# Swapping side chains on a minibinder for a phage protein

Our target was a phage protein from Monoglobus pectinilyticus, possibly a single domain of it.

Target sequence: MIDMTEFTRAVKRVAVQAVKETVPANAVFGTVVSTEPLQIDVGYEKPIYGELLILPSSFRKNTYTTTSGGNPSHTHTIEIDNSLKMGDKVALLKMQGGQRHIVLGVV

Starting binder: SLSEDVYLAAKLVLGRQLKKGRNILAAQTALGIARLLAENEEFKLSKGMKKLIRKVLRIAKKKEPDSPVIDEIKKQFEEVVDAADDDD

Predicted structure:
């Protein structure tokens, strides 16, 4: 039901575009070629690194405290390491000015 | 525009992650994008983006209904939305 909405149609369109062509115009795809320091190769003469990468906080080791239902109720701590790894394929958004890029996520 | 580009790029990333069955990754990525947009003056966490992210989180939860991580991510996302309330 929800899968047949505008979102579902958009998800299918995005998947086809990722196979055939790059859209939107500012979206680029890259490969992690170094992690310390983080460097991402997108096909430019040199990889993107340092202050030219805008990395959302989700790309690091994160700790989530969750409450499981039950009797009695339990609290769990879950560590999820979302730091980028060598060879990861990532989508980036090129910012105005053409130098800084936002790392959106692993694809 | 930049706002449209962010929206389309987010659809690309999140859609691919969900299609591959990577539901927790999709939820985490969505929250990360929301925080980035809420914290960056060059962007806005638009109504369209909120709707997209809520759909992604709902799909992820439906596919993994017993995931406490997805529940926590949904909670944190709504906190981001509340803090970024732009009614006025």
């Amino acid at each position: 039901m929800i899968d047949m909405t505008e979102f579902t149609r958009a998800v299918k369109r995005v998947a086809v575009q990722a196979v055939k062509e790059t859209v939107p115009a500012n979206a680029v795809f890259g490969t992690v070629v170094s992690t310390e320091p983080l460097q991402i190769d997108v096909g430019y003469e040199k990889p993107i690194y340092g202050e030219l990468l805008i990395l959302p906080s989700s790309f690091r080791k994160n700790t989530y405290t969750t409450t499981s239902g039950g009797n009695p109720s339990h609290t769990h701590t879950i560590e999820i390491d979302n730091s980028l790894k060598m060879g990861d394929k990532v989508a980036l958004l090129k910012m105005q000015g053409g130098q800084r890029h936002i790392v959106l996520g692993v694809v | 525009s930049l706002s449209e580009d962010v929206y389309l790029a987010a659809k690309l990333v999140l859609g691919r992650q969900l299609k591959k069955g990577r539901n927790i990754l999709a939820a985490q990525t969505a929250l990360g994008i929301a925080r980035l947009l809420a914290e960056n003056e060059e962007f806005k966490l638009s109504k369209g983006m909120k709707k997209l992210i809520r759909k992604v989180l709902r799909i992820a939860k439906k596919k993994e209904p017993d995931s406490p991580v997805i529940d926590e991510i949904k909670k944190q996302f709504e906190e981001v939305v509340d803090a970024a309330d732009d009614d006025d």

Every structure and binding outcome here was predicted by computer, and none was measured.

## Along helix 1

We began by checking Lys20Leu in silico, and it looked like a wash. The binder's Lys20 had hydrogen-bonded to the backbone of target Val107, whereas leucine found no lasting partner. Elsewhere, binder Gln28 gained a hydrogen bond to target Tyr64, so either the lysine's bond mattered little or its loss was offset. The starting design remained our reference, the best so far.

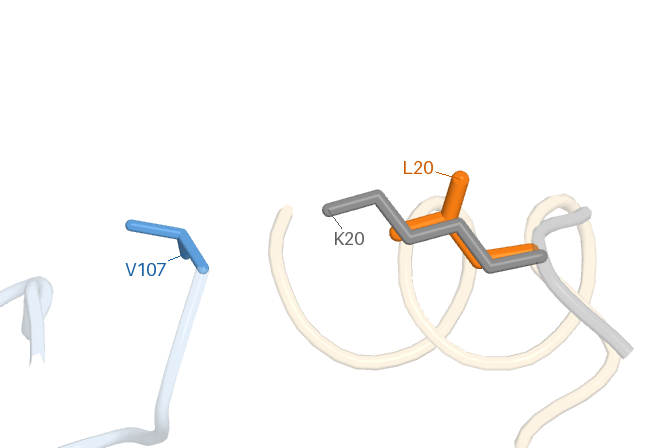
Lys20Leu beside target Val107, with the old side chain in gray, the new one in orange and target residues in blue. These views use one predicted model apiece and draw its polar contacts as dashes; the text counts only contacts that most of the models share.

The predicted binding verdict on Ala10Trp was that it worsened things. The alanine had only grazed target Leu104, and with tryptophan the model could not place the binder with confidence. That suggested little room for a large ring, and alanine stayed.

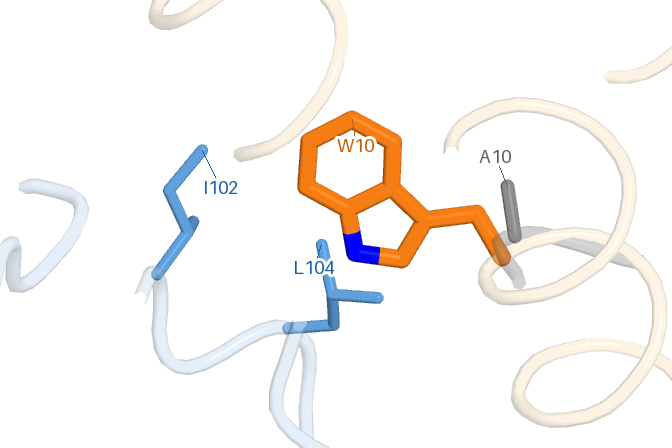
Ala10Trp laid onto the earlier design's pose, with target Ile102 and Leu104.

Next came Val6Leu, which the model said greatly strengthened the interface. Both side chains packed against target Leu93, but leucine reaches farther and may have filled this hydrophobic spot better. Along the same helix, binder Leu12 now met target Val23, and binder Arg16 met target Phe29, hinting at a closer fit overall. Binder Gln28 also switched its hydrogen bond from target Asn82 to Tyr64. This became the reference.

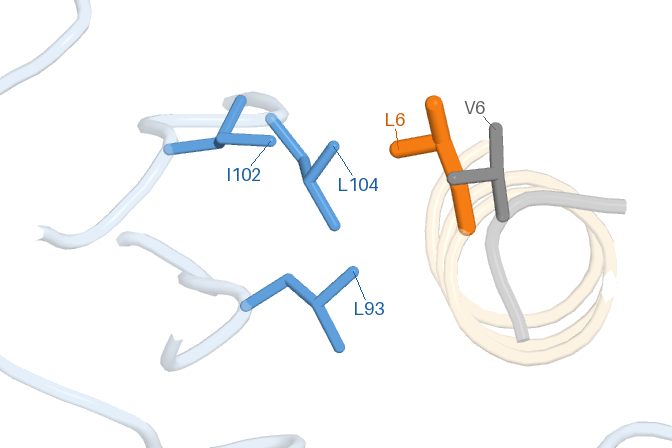
Val6Leu with target Leu93, Ile102 and Leu104.

## The loop at position 43 and the neighboring helices

Incorporating Phe43Tyr was predicted to reduce affinity sharply. The binder's phenylalanine had nestled against target Ile54, Met95 and Ile102, and tyrosine kept only Met95. The helix 1 contacts that had arrived with Leu6 disappeared too. Presumably this greasy patch accommodated a polar hydroxyl poorly, and we kept phenylalanine.

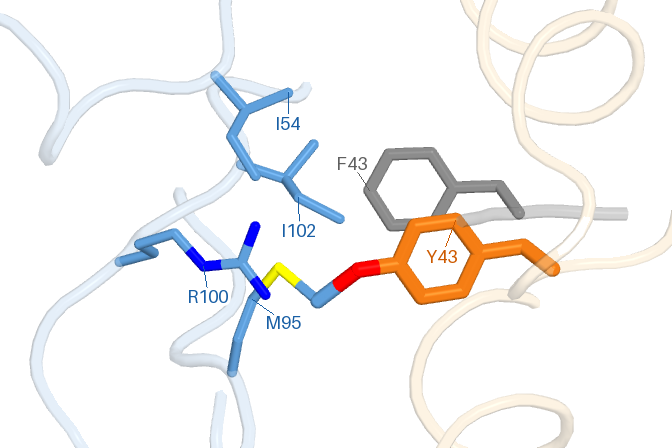
Phe43Tyr with target Ile54, Met95, Arg100 and Ile102.

Checked in silico, Leu2Met + Gln28Ile looked like an upgrade. Binder Leu2 had only brushed target Leu93 and Met95, while the longer, flexible methionine packed against both. On helix 2, isoleucine gave up glutamine's hydrogen bond to target Tyr64 and lay against Tyr64, Ile80 and Asn82. Both swaps added nonpolar contact, so we could not apportion the credit. The pair entered the reference together.

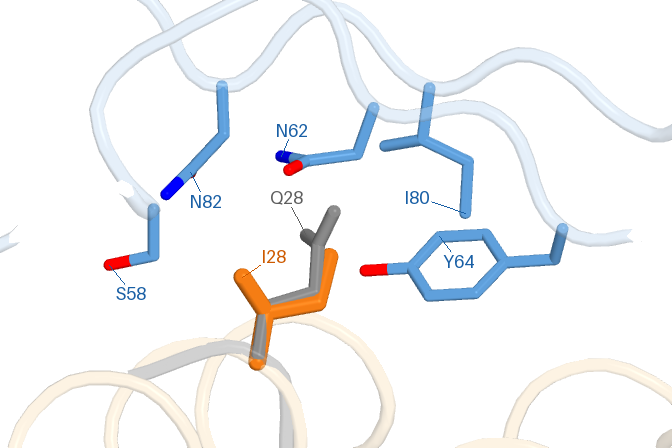
Gln28Ile with target Ser58, Asn62, Tyr64, Ile80 and Asn82.

## Helix 1 and the binder's tail

For Gln17Leu, the computed verdict was much worse binding. The binder's glutamine had hydrogen-bonded to the backbone of target Val106, something a leucine side chain cannot do, and the variant had no reliable pose. Compare that with our opening step: Lys20 had bonded to the adjacent stretch of backbone, yet proved replaceable. Gln17 seemed the more important anchor, and it stayed.

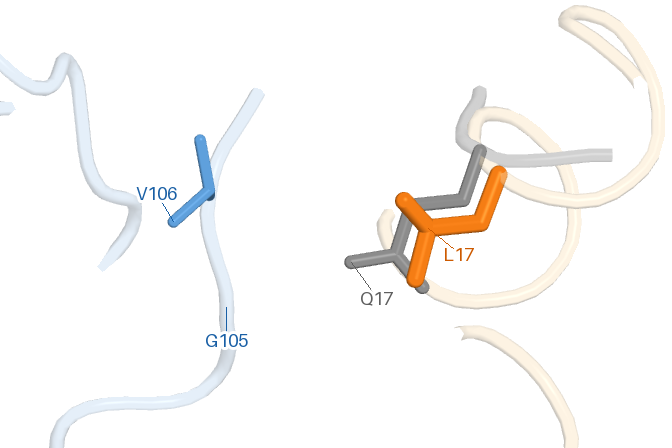
Gln17Leu with target Gly105 and Val106.

According to the model, Asp88Gln strengthened the interface. The swap removed a negative charge from the binder's acidic tail, but neither residue made a persistent contact with the target. The contacts therefore offered no explanation. We carried Gln88 forward in the new reference.

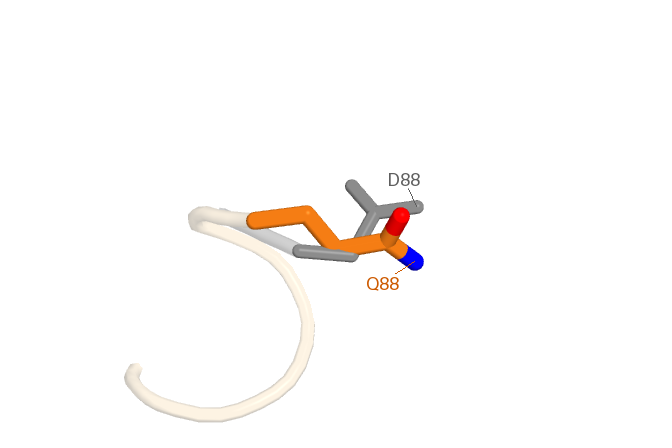
Asp88Gln, with no target residue near enough to be drawn.

## The inner faces of helices 1 and 2

Incorporating Ala9Tyr + Ile28Val was expected to cut affinity severely. Binder Ala9 had sat lightly against target Pro24, Leu93 and Leu104, and binder Ile28 had packed on target Tyr64, Ile80 and Asn82. With both swapped, no dependable pose emerged. Tyrosine may have crowded a tight space, valine may have fallen short of its partners, or both. We kept neither.

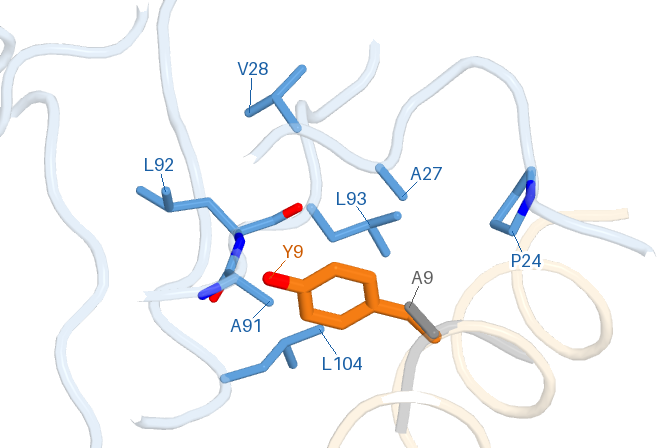
Ala9Tyr laid onto the earlier design's pose, with target residues including Pro24, Ala91, Leu93 and Leu104.

We then checked Ala10Phe in silico, and it looked like a major downgrade. Where alanine had skimmed target Leu104, the ring held no stable contact, and binder Leu36 lost its packing on target Pro56. Two aromatic residues had now fared worse than alanine here, suggesting that bulk disturbed how the binder sat. The reference stood.

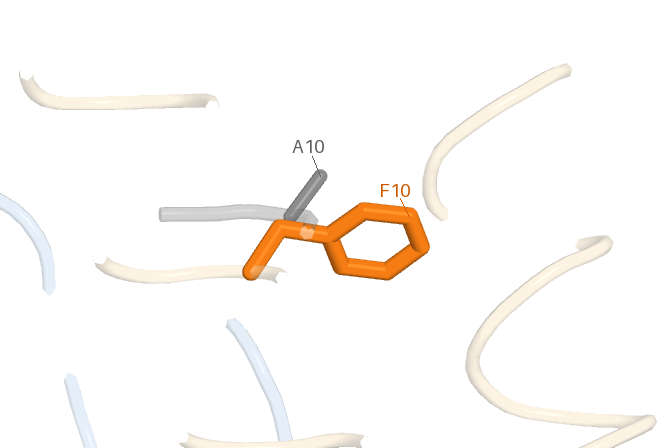
Ala10Phe, with no target residue close enough to show.

## Around target Ile54 and Ile102

The predicted verdict on Phe43Lys was far weaker binding. Lysine retained none of the ring's packing on target Ile54, Met95 and Ile102. The binder's Glu42 also lost its salt bridge to target Arg100, and its Leu36 slid from target Ile54 and Pro56 to Ile102. Like tyrosine, lysine brought a polar group to a site that seemed to prefer pure hydrocarbon. Phenylalanine stayed.

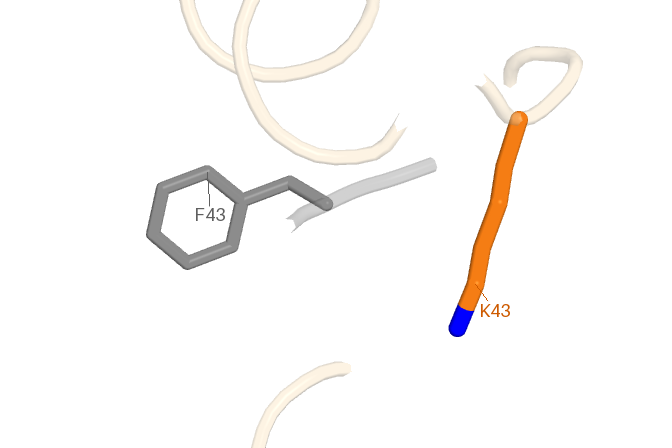
Phe43Lys, with the old binder laid onto the new pose and no target residue near enough to be drawn.

The model said Leu36Arg + Glu72Trp badly weakened the interface. Binder Leu36 had rested on target Ile54 and Pro56, and binder Glu72 on target Tyr64, but the variant could not be positioned with any certainty. A charge on a nonpolar patch was one plausible cause, and a bulky ring beside Tyr64 was another. This step could not separate them, and both were dropped.

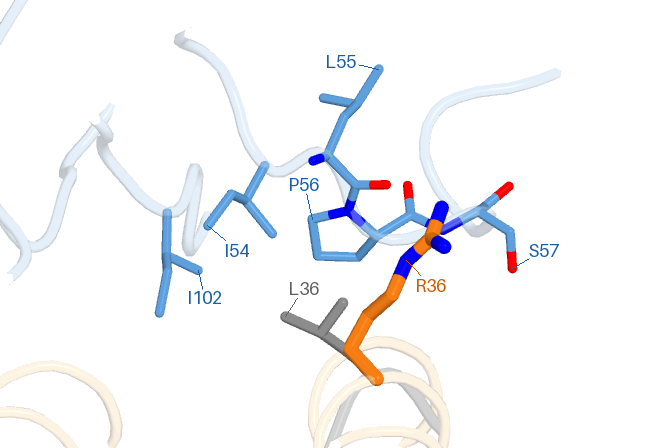
Leu36Arg laid onto the earlier design's pose, with target residues including Ile54, Pro56 and Ile102.

Incorporating Val13Tyr + Phe43Trp was predicted to lower affinity steeply. Binder Val13 had packed on target Leu104, Gly105 and Val107. Tyrosine traded Val107 for Val106 and hydrogen-bonded to its backbone, while binder Gln17 lost its own bond there. At position 43, tryptophan kept target Met95 and Ile102 but lost Ile54. Either enlargement could have been responsible, and the new hydrogen bond did not rescue the pair. The reference was unchanged.

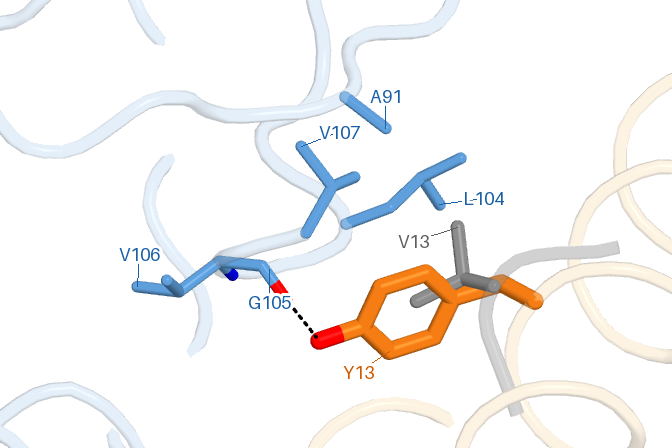
Val13Tyr with target Ala91, Leu104, Gly105, Val106 and Val107.

## The patches at target Leu93 and Tyr64

Checked in silico, Met2Phe came out about even. The ring packed on target Leu93 and Met95, just as the binder's methionine had. This position at the tip of helix 1 apparently accepted more than one hydrophobic shape. With nothing gained, we kept methionine.

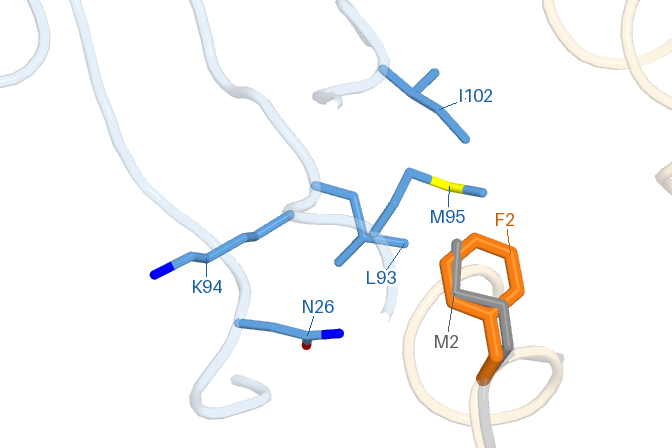
Met2Phe with target residues including Leu93, Met95 and Ile102.

For Ile73Val, the computed verdict was weaker binding. This helix 4 position still touched target Tyr64, and binder Leu12 even picked up a contact with target Glu21. Valine is one carbon shorter, however, and probably covered the tyrosine ring less well. Isoleucine stayed.

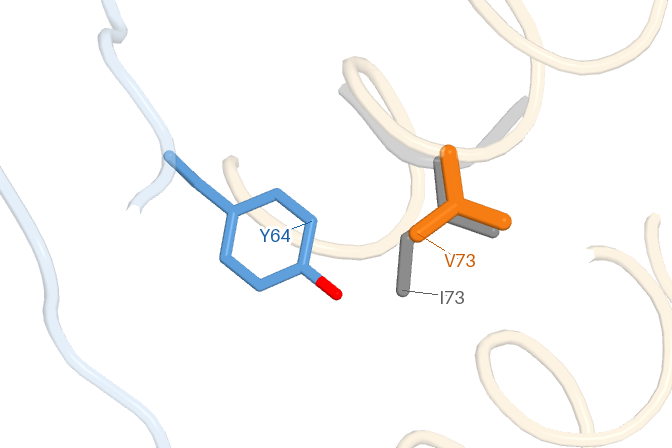
Ile73Val beside target Tyr64.

The model said Asp5Gln + Leu36Met weakened the interface. Binder Asp5 had packed on target Pro24 and hydrogen-bonded to Asn26. Glutamine kept both interactions, adding packing on Asn26 and Leu93 and a bond to the Asn26 backbone. Methionine at 36 held target Ile54 and Pro56 and reached Ile102 as well. Apart from binder Pro68 losing target Ile78, the contacts gave little reason for the decline, a reminder that more contacts need not mean a better design. Neither swap was kept.

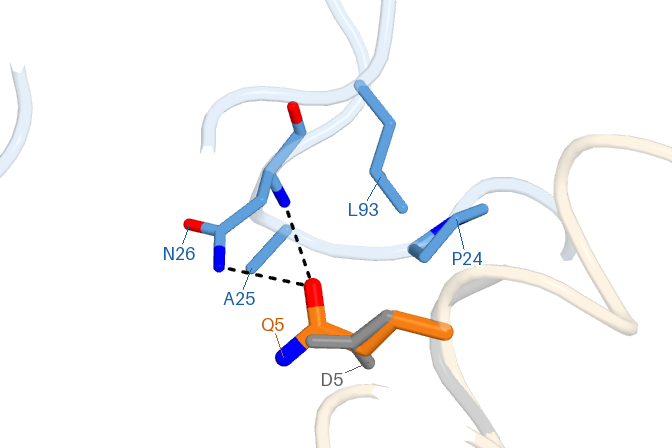
Asp5Gln with target Pro24, Ala25, Asn26 and Leu93.

Incorporating Gly32Tyr + Val69Thr was expected to reduce affinity substantially. Binder Gly32 had only just reached target Pro56 and Ser58, while binder Val69 had packed among target Tyr64, Ile78 and Ile80. The variant yielded no trustworthy pose. Tyrosine may have lacked room, or threonine's hydroxyl may have been unwelcome among those hydrophobic neighbors. We set both aside.

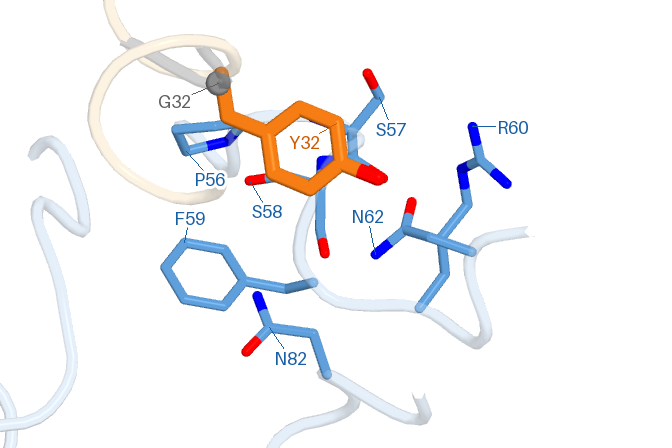
Gly32Tyr laid onto the earlier design's pose, with target residues including Pro56, Ser58, Arg60 and Asn82.

## The whole interface

The best design carried Leu2Met + Val6Leu + Gln28Ile + Asp88Gln. It was predicted to bind far better than the starting design, and its modelled interface was confident.

Final binder: SMSEDLYLAAKLVLGRQLKKGRNILAAITALGIARLLAENEEFKLSKGMKKLIRKVLRIAKKKEPDSPVIDEIKKQFEEVVDAADDDQ

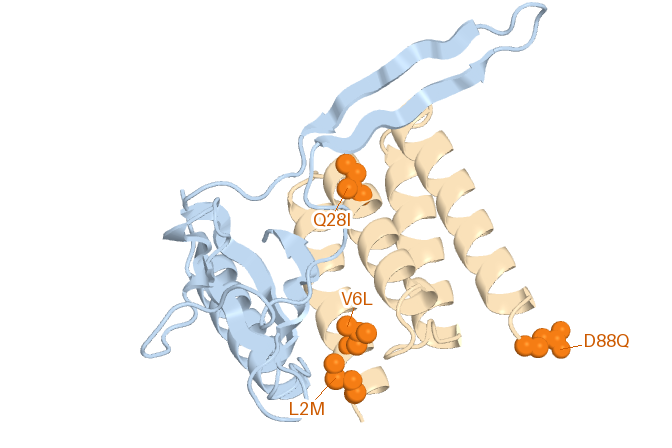
The final complex, with the target in pale blue, the binder in pale orange and the side chains that differ from the start as orange spheres.

So what did this target want? The predictions favored well-fitted hydrophobic side chains on three patches. At target Leu93 and Met95, that meant leucine at binder position 6, the largest gain, and methionine or phenylalanine at 2. Around target Ile54, Pro56 and Ile102, it meant phenylalanine at 43, with Leu36 alongside. Around target Tyr64, Ile78 and Ile80, it meant isoleucine rather than valine at 73, supported by Ile28 and Val69. The evidence for positions 28, 36 and 69 came only from paired swaps.

Among the binder's polar residues, the predictions favored keeping Gln17 for its bond to the target's Val106 backbone, while Lys20 was replaceable. The best design also retained Asp5 against target Asn26 and Glu42 against target Arg100, though neither was swapped alone. The benefit of Gln88 remained unexplained.

The things to avoid, by these predictions, were a hydroxyl or positive charge at binder position 43, leucine at 17, and aromatic bulk at 10. Large rings at 9, 13 and 32 were suspect too, though each was tried only with another swap. Where the binder lay close against this target, the model favored keeping its side chains small.